Fitting a minibinder to lactoylglutathione lyase

A protein surface that mixes charged, polar and nonpolar groups poses a chemical problem: a partner must cover the greasy patches while compensating the polar groups for the water they lose. Here that surface was a largely helical site on lactoylglutathione lyase from an unclassified Rhodobacter, faced by the strands of a 92-residue minibinder.

The target sequence was: MLLYTTIGTNDIARAIAFWRPIMRSLGHREIEGLGADWAGWGENYDSGFGFYICTPFDGHASSAGNGSIFAFPAKDAGHVRELYALALQNGGADEGAPGTREYYTPDFYVAYARSPDRHKLAFVFNHFDPTTDCE

The binder began as: GKVKKLSKTLELDLEEVREILETDDEEKVLKFVEKLMEKLGVDAEVKKLSDKYEIDGTFVFRVKLKDGSEAIIVGKYDEESNSADVLLAIFN

The two are predicted to dock like this:
Amino acid sequence: MLLYTTIGTNDIARAIAFWRPIMRSLGHREIEGLGADWAGWGENYDSGFGFYICTPFDGHASSAGNGSIFAFPAKDAGHVRELYALALQNGGADEGAPGTREYYTPDFYVAYARSPDRHKLAFVFNHFDPTTDCE
Amino acid sequence: GKVKKLSKTLELDLEEVREILETDDEEKVLKFVEKLMEKLGVDAEVKKLSDKYEIDGTFVFRVKLKDGSEAIIVGKYDEESNSADVLLAIFN
């Protein structure tokens, strides 16, 4: 679908401290050789895409887009809980504890967080079985 | 879902933490996790280790408690102070 995304930060070291543990848990390789104002994760742009963080090109301060969200697939409900805990411990903010939501389908198990740069994230396991999985 | 979150800076022996992260002795890991939970004010019996690892000074323990809850401990080392900031999240 997408070739890559970039999201902005005002503090690259702080953003890396947040994203690196999350991306490692998601199983993404860190992209090397990007320079001091960049970090990125991805496997191969031919079969996947790159997720990048950077300081803004125009030199002005970064801001998060209202209404934007980045949703990452988790392997199971426990992985959703783990990613949520990693996000909170590494400088993120709580935007919704792991669970189903009444206004979504019962197989959609989600947690929400914000990065230190206020980007909204979702961690999703969309094969949740309420008869066998724990909330 | 319900989550209880507790955070505290703990004095920890970093060599012990590394040993627990590397060992295959599950019982030793479970006792260590119970000790961490007790230091955070939680008296719970740990039934099973689900996962443990470290990434860049962040360590993770994921366990199942006797009452069926999942507990996740995420700690961040500070080698200069011989301490870690520790988050305990309990999901019921």

All structures and binding effects here came from computation rather than measurement. Each step made one edit to the parent sequence, the best binder so far.

The first step changed aspartate 51 to arginine, on the binder's second strand: a predicted improvement. The aspartate had held a negative charge near the target's Glu82, whereas arginine formed a salt bridge with it. Turning repulsion into attraction probably helped, and the edit entered the parent sequence.

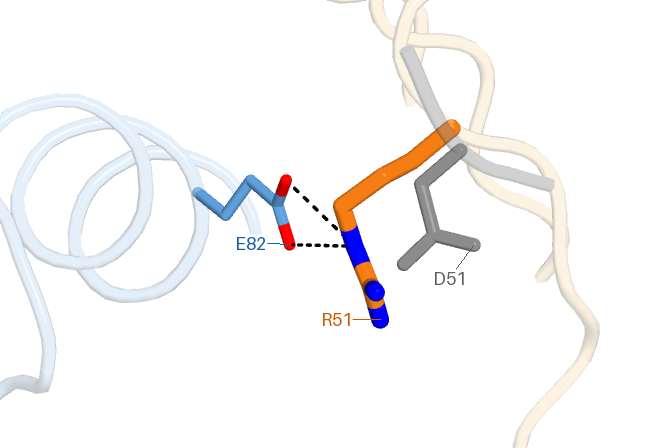
Aspartate 51 to arginine, with the old side chain gray, the new one orange and the target's Glu82 blue. The close-ups each come from a single predicted structure, whose polar contacts are dashed; the text follows the consensus of the predictions, so the two can differ.

The predicted consequence of aspartate 56 to glutamine, in a binder loop, was roughly preserved binding. Glutamine gave up a salt bridge to the target's Arg20 but still lay against that residue and also reached Pro21. The exchange may have balanced out, and the parent sequence stayed unchanged.

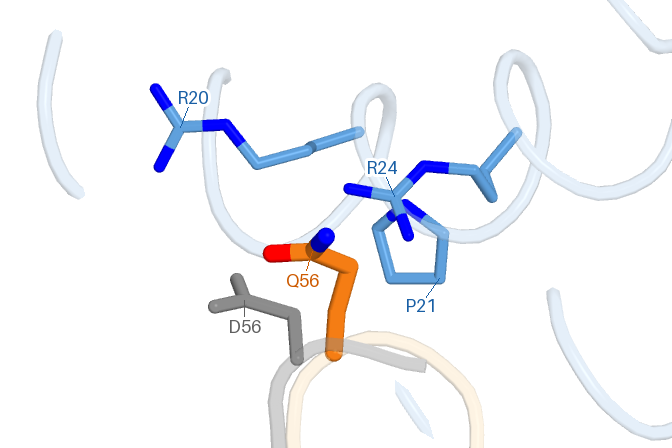
Aspartate 56 to glutamine, beside the target's Arg20, Pro21 and Arg24.

Phenylalanine 91 to glutamine, on the fifth strand, strongly disfavored binding in the prediction. The ring had rested against the target's Arg81, Tyr84 and Pro98. Glutamine could not be placed reliably, so lost nonpolar packing was only a plausible explanation. Phenylalanine stayed.

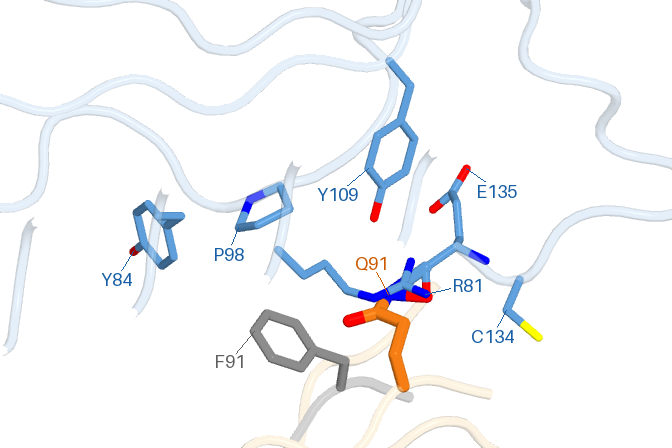
Phenylalanine 91 to glutamine, with the target's Arg81, Tyr84 and Pro98.

Next came valine 74 to isoleucine, on the fourth strand: a large predicted impairment. Both side chains touched the target's Ala85, Leu86 and Gln89, but the binder's Gly1, Ile55 and Asp56 lost contacts. The extra carbon may have shifted the binder's seating, and the edit was dropped.

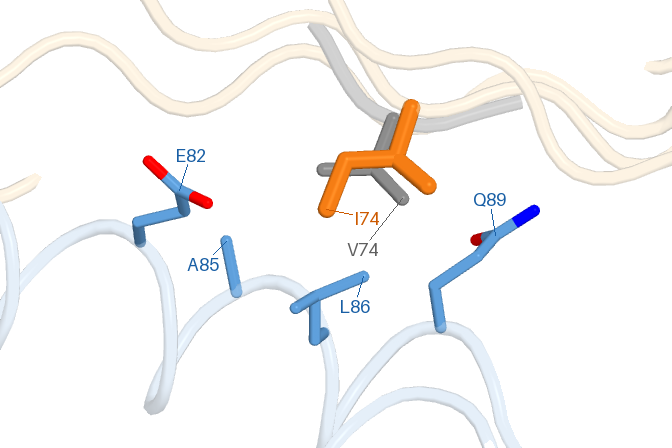
Valine 74 to isoleucine, near the target's Ala85, Leu86 and Gln89.

The computed consequence of phenylalanine 91 to tyrosine was greatly weakened binding. The ring still met the target's Arg81 and Pro98 but left Tyr84, and the binder's Lys5 lost its salt bridge to the target's Asp94. Perhaps the added hydroxyl was hard to accommodate. The edit was discarded.

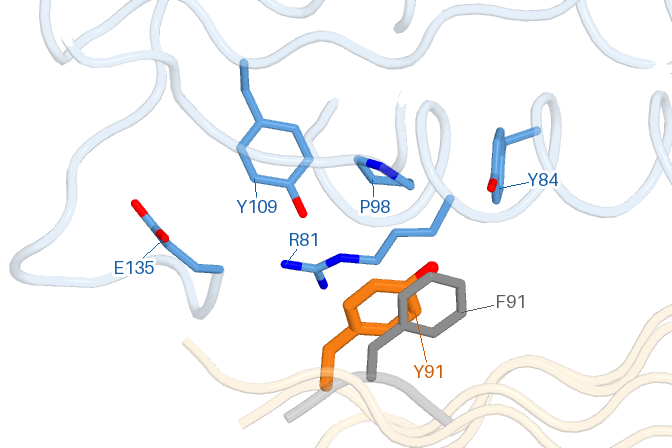
Phenylalanine 91 to tyrosine, among the target's Arg81, Tyr84 and Pro98.

Isoleucine 72 to threonine, within the fourth strand, heavily disfavored modelled binding. Isoleucine had leaned on the target's Arg81 and Glu82, while threonine touched Ala85 instead. A smaller, polar side chain probably covered the carbon stems of those charged residues less well, and isoleucine remained.

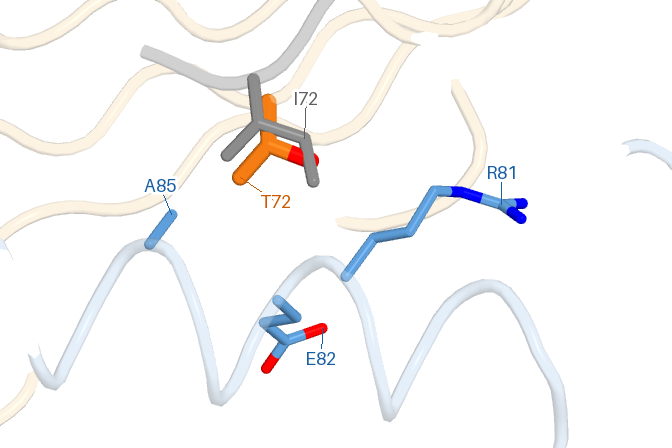
Isoleucine 72 to threonine, with the target's Arg81, Glu82 and Ala85.

Then came valine 74 to glutamine: a large computed impairment. Glutamine hydrogen-bonded to the backbone of the target's Ala85 but lost valine's contact with Leu86. That bond may not have repaid the cost of fitting a longer, polar group here. Valine was retained.

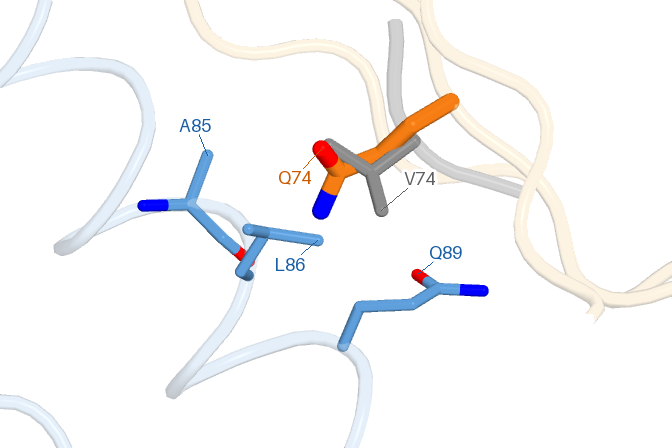
Valine 74 to glutamine, beside the target's Ala85, Leu86 and Gln89.

The expected consequence of arginine 62 to histidine, on the third strand, was weakened binding. Histidine still touched the target's Gly78 and Glu82, but the hydrogen bond to the Gly78 backbone vanished, and the Glu82 salt bridge became a hydrogen bond. Arginine's charge and reach seemed to matter, and it stayed.

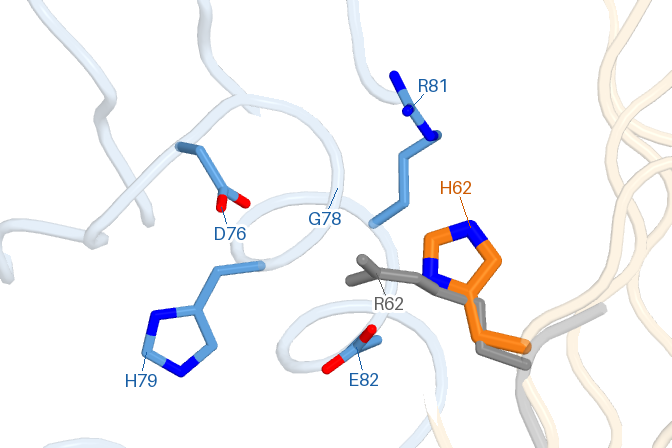
Arginine 62 to histidine, near the target's Gly78, Arg81 and Glu82.

Lysine 5 to tyrosine, within the first strand, had a roughly neutral influence on predicted binding. Lysine had offered a hydrogen bond to the target's Tyr84 and a salt bridge to Asp94; tyrosine instead lay against Leu88 and Asp94. New packing may have offset the polar losses, but the edit was not kept.

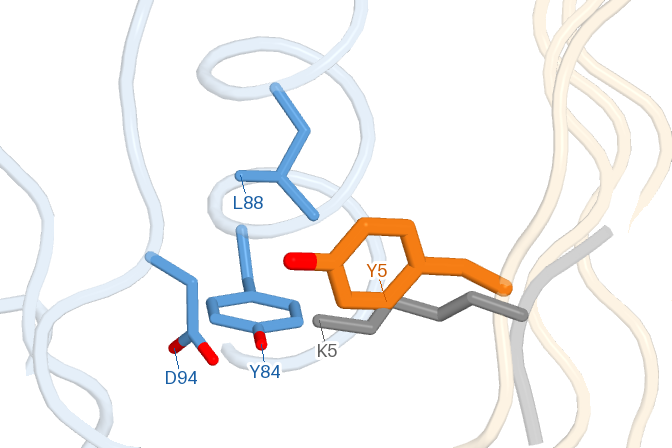
Lysine 5 to tyrosine, with the target's Tyr84, Leu88 and Asp94.

The next step changed glutamate 70 to aspartate, on the fourth strand: a large predicted impairment. Both acids touched the target's Arg81 and formed a salt bridge with it, so the local contacts did not explain the result. The shorter side chain may have pulled the binder askew, since its Ile55 and Arg62 lost some packing. Glutamate remained.

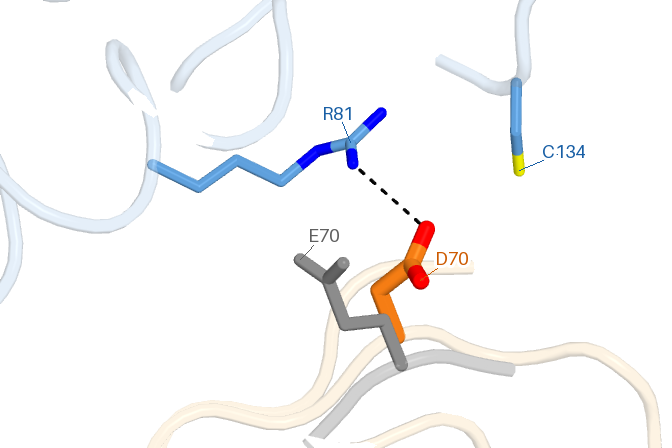
Glutamate 70 to aspartate, beside the target's Arg81 and Cys134.

The modelled consequence of serine 50 to phenylalanine, on the second strand, was strengthened binding. Neither residue touched the target consistently. However, the binder's Ile55 gained the target's Leu86, and the binder's Asp56 reached the target's Pro21 and formed a salt bridge with Arg24. The benefit was presumably indirect, and the edit joined the parent sequence.

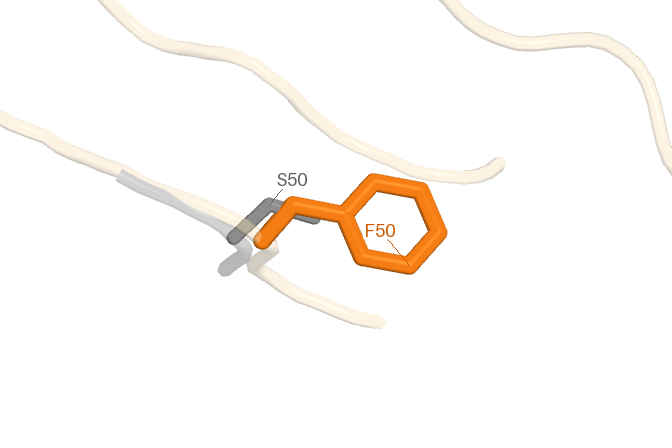
Serine 50 to phenylalanine, with no target residue near enough to draw.

Arginine 62 to leucine, within the binding region, strongly disfavored predicted binding. Leucine kept contact with the target's Glu82 but could form no salt bridge and no longer reached Gly78. As with histidine, losing a long, positive side chain was the likely cost. The edit was rejected.

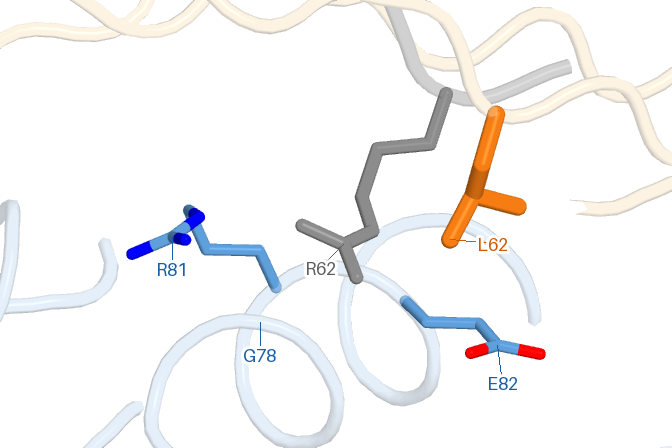
Arginine 62 to leucine, with the target's Gly78, Arg81 and Glu82.

On the second strand came isoleucine 55 to valine: a large modelled impairment. Isoleucine had spanned the target's Pro21, Arg24, Ser25 and Leu86, whereas valine reached only Pro21 and Arg24. It was apparently too short to cover this patch, and isoleucine stayed.

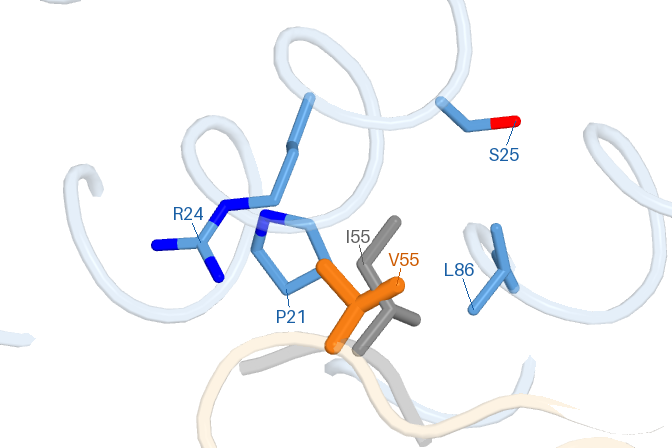
Isoleucine 55 to valine, among the target's Pro21, Arg24, Ser25 and Leu86.

The predicted consequence of phenylalanine 91 to methionine was much weaker binding. Methionine met the same target residues, Arg81, Tyr84 and Pro98, although contacts elsewhere with the target's Pro21 and Leu86 disappeared. A flexible chain may have substituted poorly for a flat, rigid ring. The parent sequence kept phenylalanine.

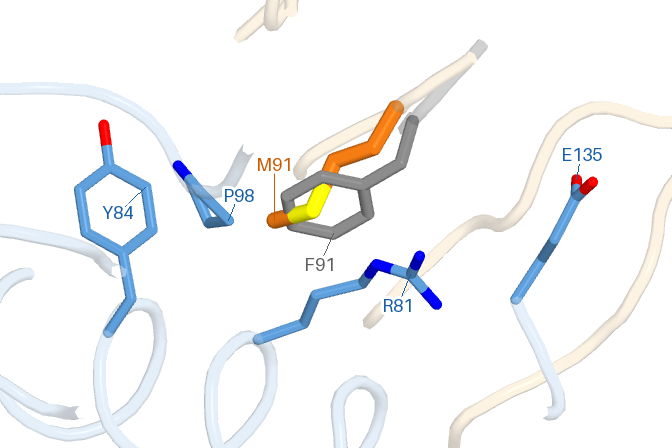
Phenylalanine 91 to methionine, near the target's Arg81, Tyr84 and Pro98.

Glycine 1 to lysine, at the binder's amino terminus, disfavored computed binding. Glycine's backbone had hydrogen-bonded to the target's Glu135; lysine merely rested against it, forming no salt bridge despite the opposite charges. Losing that hydrogen bond may have contributed, and glycine was retained.

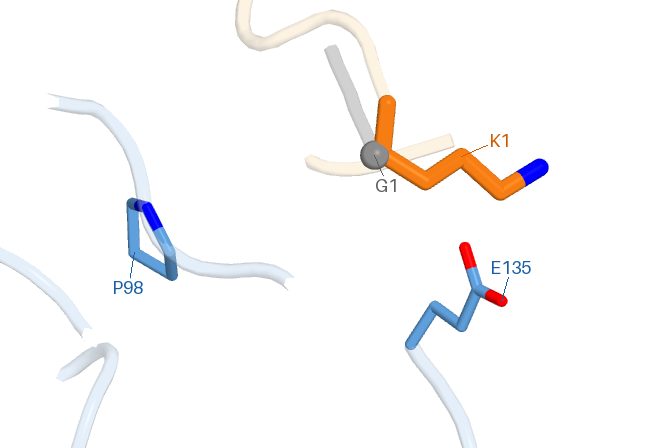
Glycine 1 to lysine, beside the target's Pro98 and Glu135.

On the third strand came threonine 58 to glutamine: a predicted improvement. Threonine had touched the target's Leu86, whereas the longer glutamine hydrogen-bonded to Asn90. That pairing of amides seemingly outweighed some packing lost by the binder's Ile55, and the edit was kept.

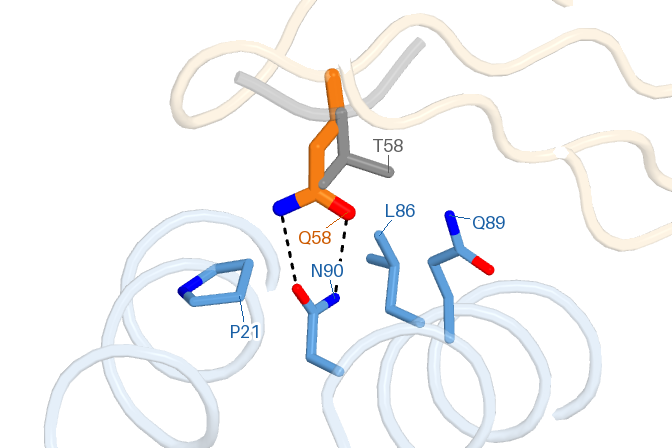
Threonine 58 to glutamine, with the target's Leu86, Gln89 and Asn90.

The best design carried aspartate 51 to arginine, serine 50 to phenylalanine and threonine 58 to glutamine. It was predicted to bind far better than the starting design, with a confidently modelled interface.

Its sequence was: GKVKKLSKTLELDLEEVREILETDDEEKVLKFVEKLMEKLGVDAEVKKLFRKYEIDGQFVFRVKLKDGSEAIIVGKYDEESNSADVLLAIFN

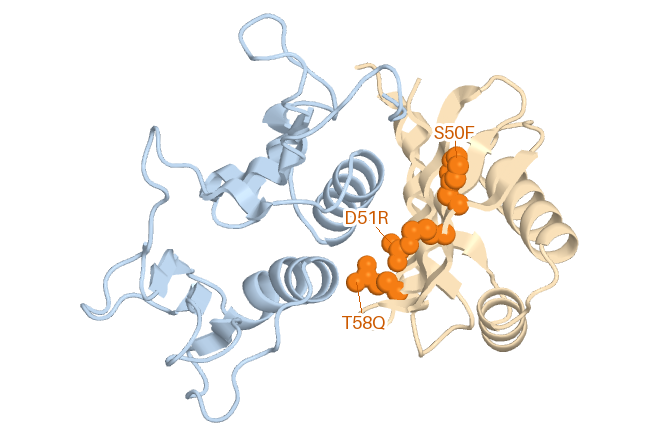
The final complex, with the target pale blue, the binder pale orange and the changed side chains as orange spheres.

For this target, the predictions favored arginines at binder positions 51 and 62, facing the target's Glu82, and a glutamine at 58 that could reach the target's Asn90. They preferred glutamate to the shorter aspartate at 70, opposite the target's Arg81, and glycine to lysine at the amino terminus. Phenylalanine at 50 appeared to help indirectly, while positions 5 and 56 each tolerated an uncharged replacement.

The predictions also favored closely fitted nonpolar side chains on the binder: isoleucine at 55 and 72, valine at 74 and phenylalanine at 91. The edits to avoid were those that shortened either isoleucine, enlarged the valine, gave up the ring or brought polar groups into that packing. At 55 and 74, a single carbon's difference carried a large predicted cost.